# Nanobody design against UPF0102 protein C4562_06755

Target, UPF0102 protein C4562_06755 from an Actinomycetota bacterium: MINKELGKQGEAMACLLLKRQGFSILCRNYANRIGEIDVIAKKGNTLVFCEVKTRNNTNYGQPFEAVSSHKQKTINRLALMFLQRHPELLDYEIRFDVVSILFNGKKHNIFHIENAF

Starting nanobody, numbered sequentially along the chain: QVQLVESGGGLVQAGGSLRLSCAVSGRTEDVYAIGWFRQAPGKEREFVAGILVIRGSTYVADSAKGRFTISRDNAKNSVYLQMDSLKPEDTALYYCAARVRLSGKKITDEEDYDYWGQGTQVTVSS

Here is the predicted structure of the unmutated complex.
């Protein structure tokens, strides 16, 4: 239960982070039967597909897990499906980012990894 | 999980024409771009031509502009390189390659291609 609420809060925080960096949010929770991309955003000629990861403070001091090879392939396939429906974006530079958010009570730390995979 | 098989290479006189074929199989729905590269003996492999599968946009290296044309047949899952006005300096082993990753810089960058064929030899005699 708490993990689902943390995930929604984390996605909202990731969108805010991206907006502060000058990105426009194109889509949140782009999903179909094969999977989901948490955030899709653009800035200038760059299109970002962003995975958002959240953790409680019980994982403090441990490294965030990398996005698995299987998840990377799923995200890449979903991004291709998105581009097929938005041909005006095909000339953009594509980037896959990870935003990791560690919650510690009412505090949080955000780690944004550009070109994560 | 993408396989590529080139064909159509051979010996041709300068000024002649040749059409290379690249048969693409496996998870073809994952392919973002197909590129042709070539490597002459003692030289680095270089980009020749490429096509973005989704859009059909094509790119041709300066050395081949006006002489080579890349095209696609979706029904056969094949990509073709039509080579006209061939010169002896076009002699090389020609590779077809598939790019499934969307991240990267340019269609011309060979390091962004994930799957490669075995190559087909083109020899242009004087």
């Amino acid at each position: 239960m708490i993990n689902k609420e943390l995930g929604k809060q984390g996605e909202a925080m990731a969108c805010l982070l991206l907006k502060r960096q000058g990105f426009s949010i194109l889509c949140r929770n782009y999903a179909n039967r094969i999977g989901e991309i948490d955030v899709i955003a653009k800035k200038g000629n760059t299109l970002v597909f962003c995975e958002v990861k959240t953790r409680n403070n019980t994982n403090y001091g441990q490294p965030f897990e990398a996005v698995s090879s299987h998840k990377q392939k799923t995200i890449n396939r979903l991004a291709l499906m998105f581009l097929q429906r938005h041909p005006e974006l095909l000339d953009y530079e594509i980037r896959f980012d990870v935003v990791s958010i560690l919650f510690n009570g009412k505090k949080h730390n955000i780690f944004h990894i550009e070109n994560a995979f | 999980q993408v396989q590529l098989v080139e064909s159509g290479g051979g010996l041709v006189q300068a000024g002649g024409s040749l059409r290379l074929s690249c048969a693409v199989s496996g998870r073809t729905e994952d392919v973002y771009a197909i590129g042709w590269f070539r490597q002459a003996p003692g030289k680095e492999r270089e980009f020749v031509a490429g096509i973005l599968v989704i859009r059909g946009s094509t790119y041709v290296a300066d050395s081949a502009k006006g002489r080579f044309t890349i095209s696609r047949d979706n029904a056969k899952n094949s990509v073709y390189l039509q080579m006209d006005s061939l010169k002896p300096e076009d002699t090389a082993l020609y590779y077809c390659a598939a790019r499934v990753r969307l991240s990267g810089k340019k269609i011309t960058d060979e390091e962004d291609y994930d799957y490669w064929g075995q190559g087909t030899q083109v020899t242009v005699s004087s």

All structures and effects on binding here were computed, not measured, and may be mistaken.

## The CDR loops and the target's helical face

Round 1 tested R27L/R55H/Y59G/L102K, and predicted affinity decreased sharply from the starting design, the first reference. The variant could not be placed reliably. Binder L102 had sat among target A79, L80, L83, I94 and F96, where a charged lysine would probably be costly. The edits also removed binder R55, which had formed a salt bridge with target D91.

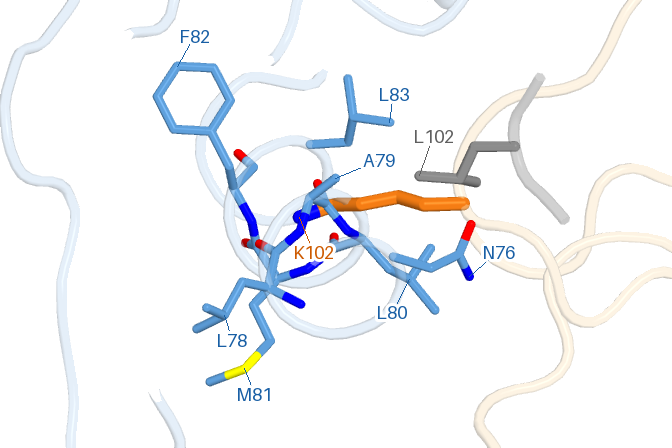
L102K laid onto the earlier design's pose near target A79, L80 and L83, with the old side chain gray, the new one orange and target residues blue. Only one of the repeated predictions is pictured each time, with dashes for its possible hydrogen bonds; the text counts only contacts that most of the models share.

In round 2, I34Y/L52R/S103A was predicted to be beneficial and became the reference. Binder L52 had made no lasting contact, whereas R52 lay against target L90, hydrogen-bonded to its backbone and took over the D91 salt bridge from binder R55. Binder A103 kept serine's contact with target F96, and Y34 stayed off the target. The arginine was the likeliest contributor, though it was not tested alone.

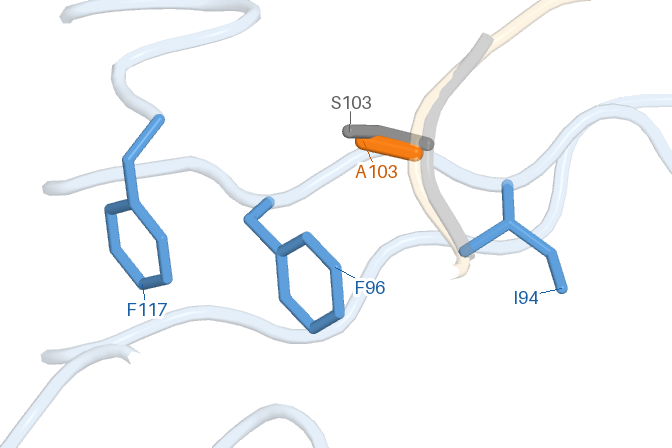
S103A beside target I94 and F96.

With R27Y/V100A/A103G/G104R in round 3, predicted affinity fell steeply, and no dependable pose emerged. Binder A103 had touched target F96, and G104 had grazed target E93 and I94. Removing a methyl group at one position while adding a long side chain at the next may have unsettled CDR3.

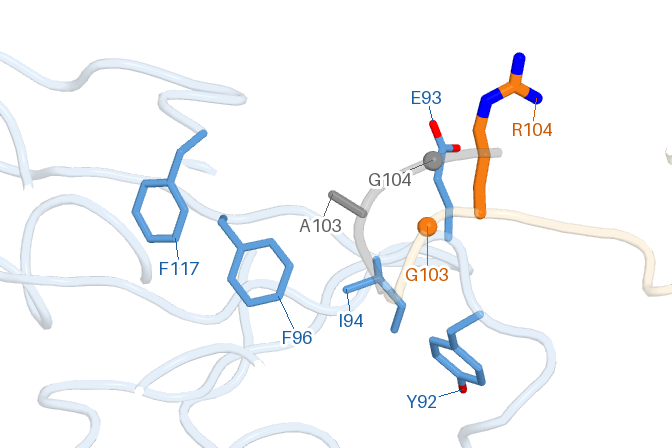
A103G and G104R near target E93, I94 and F96.

Round 4's R55K/L102V increased predicted affinity and was carried forward. Binder V102 kept the backbone hydrogen bond to target N76 and contacts with A79, L80 and I94, but gave up L83 and F96. Binder K55 retained target P87 and lost L90. Meanwhile, binder G104 gained a backbone hydrogen bond with target I94, suggesting that the smaller valine let the loop settle against that strand.

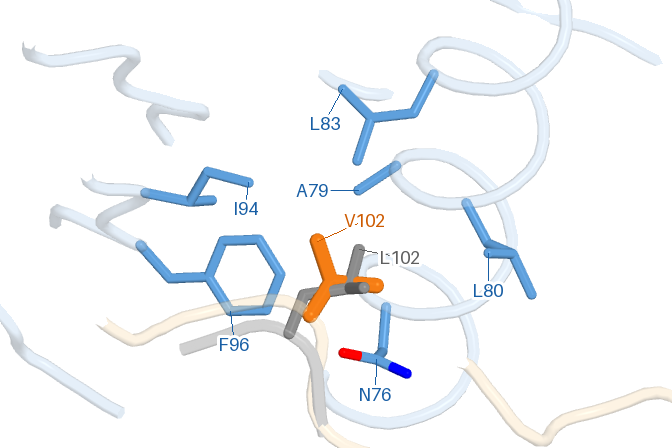
L102V among target A79, L80, L83, I94 and F96.

D30I/Y32F/I54V, in round 5, was predicted to be strongly deleterious, and the binder's position became uncertain. Isoleucine could not replace binder D30's salt bridge to target R77, and phenylalanine lacked the hydroxyl with which binder Y32 had bonded to the target L90 backbone. Valine also shortened binder I54, which had covered target L80, L83, Q84 and L90. Any of these might have mattered.

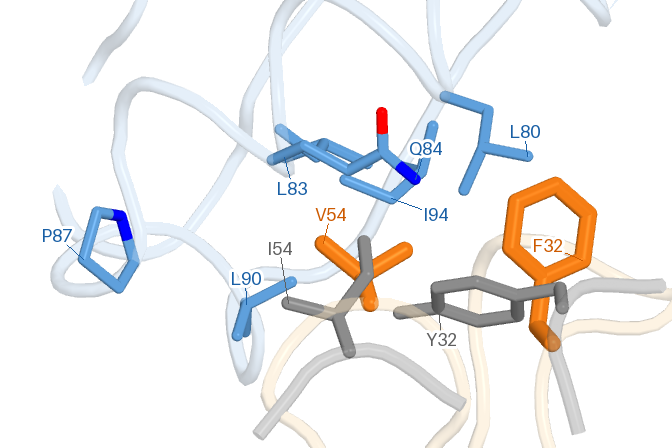
I54V and Y32F near target L80, L83, Q84 and L90.

## Around target N76, F96 and the L90 loop

Predicted affinity increased in round 6 with S57T/V100I/R101S/E110P, which became the reference. Binder I100 preserved the backbone hydrogen bond to target N76, S101 only brushed target N76 and F96, and T57 and P110 made no lasting contact. Binder V102 now reached target L83 and F96, while Y32 loosened from target L90. The gain may have come indirectly, through the shape of CDR3.

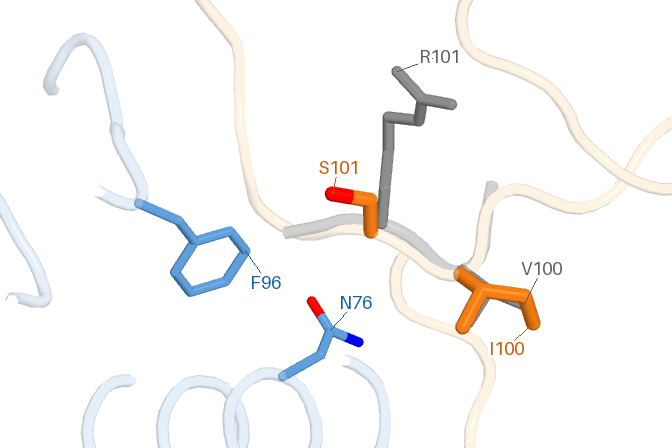
V100I and R101S beside target N76 and F96.

Round 7 tried I54Y/V102T, which lowered predicted affinity greatly and left no trustworthy pose. Binder I54 and V102 had both rested on target L80 and L83. Threonine resembles valine in shape but would bring a hydroxyl into this nonpolar patch, and tyrosine may have been too bulky for position 54.

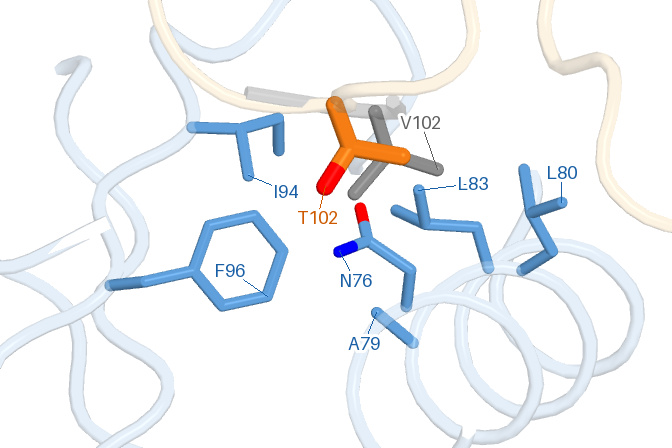
V102T near target L80, L83 and F96.

In round 8, E29T/R52Y/S101Y caused a large decrease in predicted affinity. Binder Y52 kept the contact and backbone hydrogen bond with target L90 but could not form the D91 salt bridge. Binder Y59 also lost a hydrogen bond to D91, and I54 lost target L80. New contacts from binder Y101 to target N76 and F96, and from Y32 to target L80, L83 and L90, apparently did not compensate.

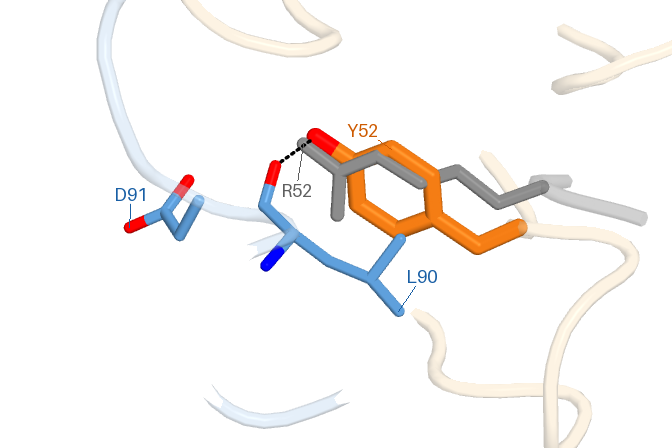
R52Y beside target L90 and D91.

Y32R/R52K/I54L/V102A was predicted to be highly deleterious in round 9, and the complex could not be modelled with confidence. Alanine offered less surface than binder V102 to target L80, L83 and F96, while arginine at binder position 32 put a charge near target leucines. Even the conservative edits were suspect, since lysine has fewer hydrogen-bond donors than arginine and leucine branches differently from isoleucine.

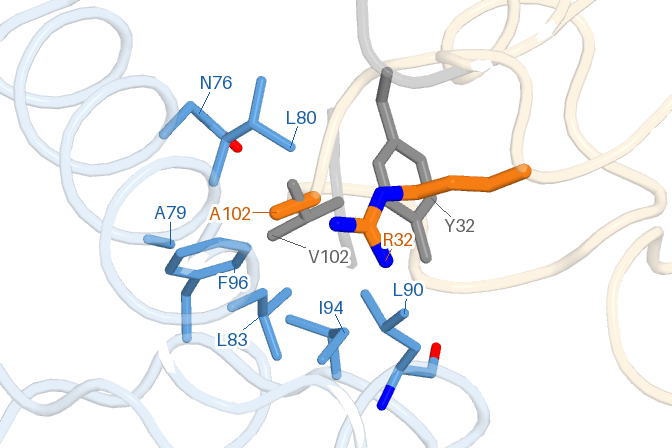
V102A and Y32R near target L80, L83, L90 and F96.

## The target strand at E93 and I94

Round 10 introduced R27Q/R52V/G104Y/K105H, and predicted affinity dropped far below the reference. Binder V52 lost all of arginine's interactions with target L90 and D91, although binder K55 picked up a D91 salt bridge. Binder Y104 kept the backbone bond to target I94 and leaned on E93 and I94, while H105 lost lysine's contact with E93. Removing binder R27's like charge near target R77 did not rescue the combination.

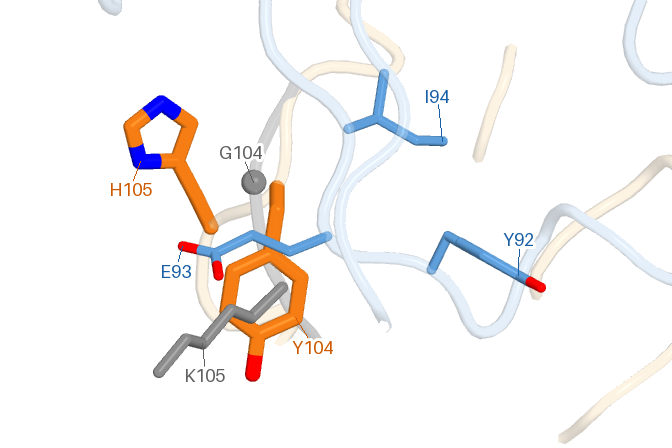
G104Y and K105H along target Y92, E93 and I94.

For S101N/A103P in round 11, the predicted effect was severely deleterious, with no reliable pose. Binder S101 had only skimmed the target, whereas A103 had lain against target F96. Proline restricts the backbone and may have distorted the stretch between binder V102 and G104, which hydrogen-bonded to target N76 and I94 respectively.

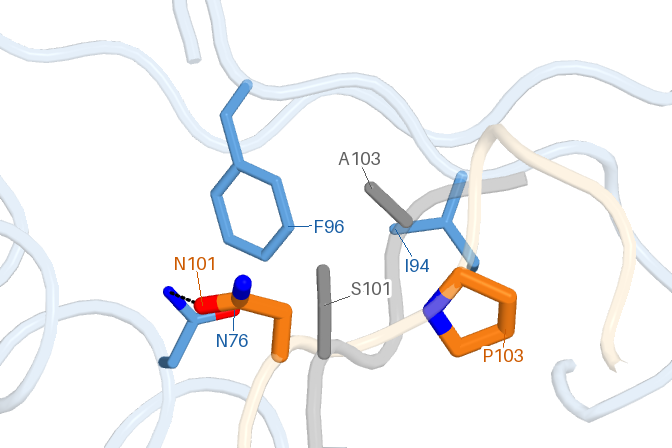
A103P and S101N near target N76, I94 and F96.

## The leucine patch and its borders

Round 12's E29D/Y32A/I54T decreased predicted affinity substantially and left the binding mode unresolved. Binder E29 and Y32 had touched the target only lightly, but I54 had been in close contact with target L80, L83, Q84 and L90. A polar threonine there, together with the loss of the aromatic ring at 32, probably left those leucines poorly covered.

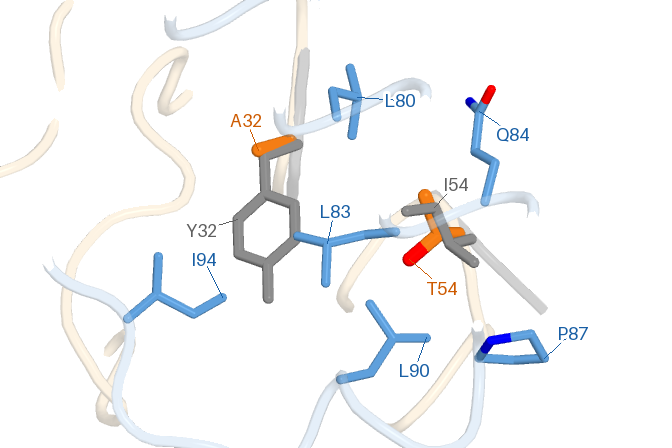
I54T and Y32A near target L80, L83, Q84 and L90.

In round 13, Y32F/K106T/D109R increased predicted affinity and became the reference. Binder F32 nestled against target L80 and L90, which the tyrosine had merely grazed. Binder T106 and R109 made no lasting contact, and Y59 lost its hydrogen bond to target D91. A wholly nonpolar ring plausibly suited the leucines. Y32F had also appeared in round 5, but in an earlier background and alongside edits to binder D30 and I54.

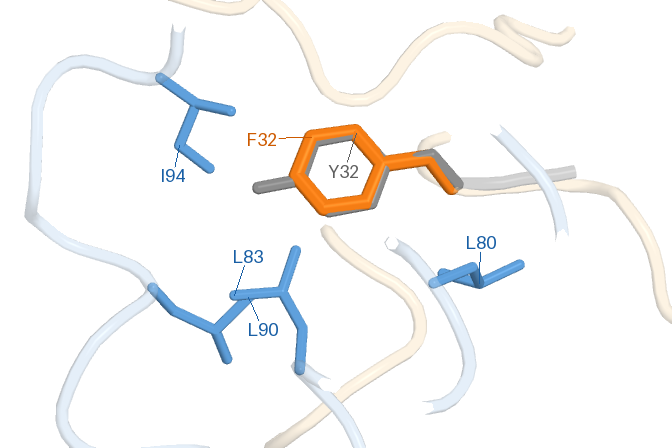
Y32F beside target L80, L83 and L90.

A large decrease in predicted affinity followed E29L/R52N/I54V/G104Y in round 14. Binder N52 scarcely reached target L90 and lost both the hydrogen bond there and the D91 salt bridge. Binder V54 touched target Q84, P87 and L90 but no longer L80 or L83. Binder Y104 added a hydrogen bond to the target L90 backbone, evidently too little to offset the losses.

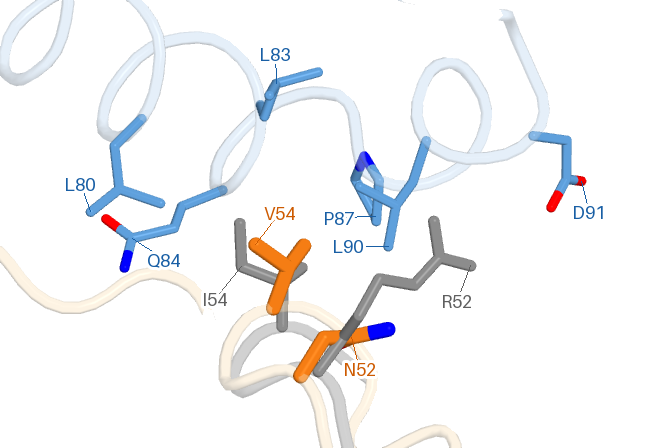
I54V and R52N near target L80, L83, L90 and D91.

Round 15 tested K55V/S101Q/V102L, which was predicted to be strongly deleterious. Binder L102 touched more of the target than valine had, adding side-chain contact with N76, A79 and I94. Binder V55 kept target L90 but lost P87, and Q101 remained peripheral. These contacts did not readily explain so large a decrease.

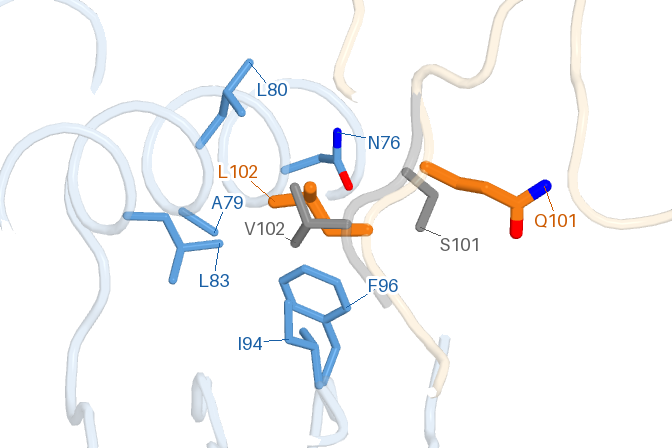
V102L and S101Q near target N76, L80, L83 and F96.

With D30G/G104L in round 16, predicted affinity decreased markedly and no credible pose was found. Glycine removed binder D30's salt bridge and contact with target R77. Leucine added bulk where binder G104 had bonded to the target I94 backbone. Tyrosine had preserved that bond in earlier rounds, so the lost salt bridge may have been the greater problem.

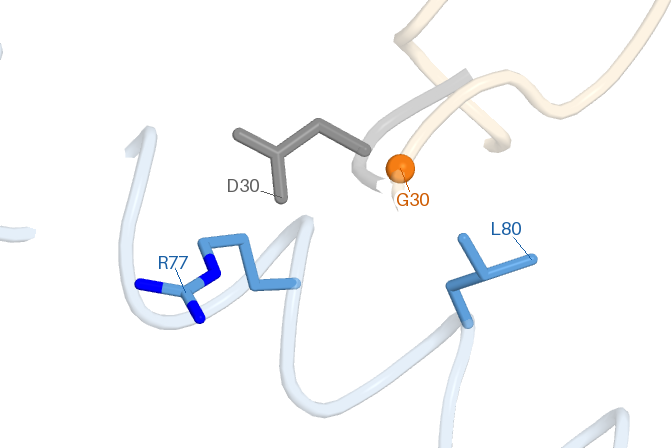
D30G beside target R77 and L80.

## The complete interface

The best design was the round 13 reference, which combined the edits of rounds 2, 4, 6 and 13. Its interface was modelled with confidence, and its predicted affinity was far above that of the start.

Final nanobody: QVQLVESGGGLVQAGGSLRLSCAVSGRTEDVFAYGWFRQAPGKEREFVAGIRVIKGTTYVADSAKGRFTISRDNAKNSVYLQMDSLKPEDTALYYCAARISVAGKTITRPEDYDYWGQGTQVTVSS

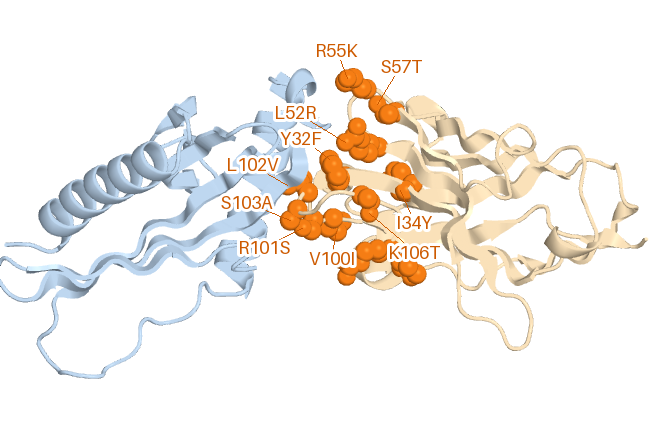
The whole final complex, with the target pale blue, the binder pale orange and side chains that differ from the start as orange spheres.

The predictions favored covering target L80, L83, L90 and F96 with closely fitting nonpolar side chains: phenylalanine at binder position 32, isoleucine at 54, valine at 102 and alanine at 103. Around that patch, they favored binder D30 paired with target R77, and binder R52 engaging both target D91 and the L90 backbone. Binder K55 lay against target P87 and L90, and K105 against E93. CDR3 was held by backbone hydrogen bonds from binder I100 and V102 to target N76, and from G104 to target I94, with a small serine favored at 101.

The predictions argued against replacing binder D30, R52 or I54, putting polar or charged groups at 102, using glycine or proline at 103, and enlarging G104. Additional contacts did not by themselves raise predicted affinity. Because every round combined several edits, each single-position preference remains an inference.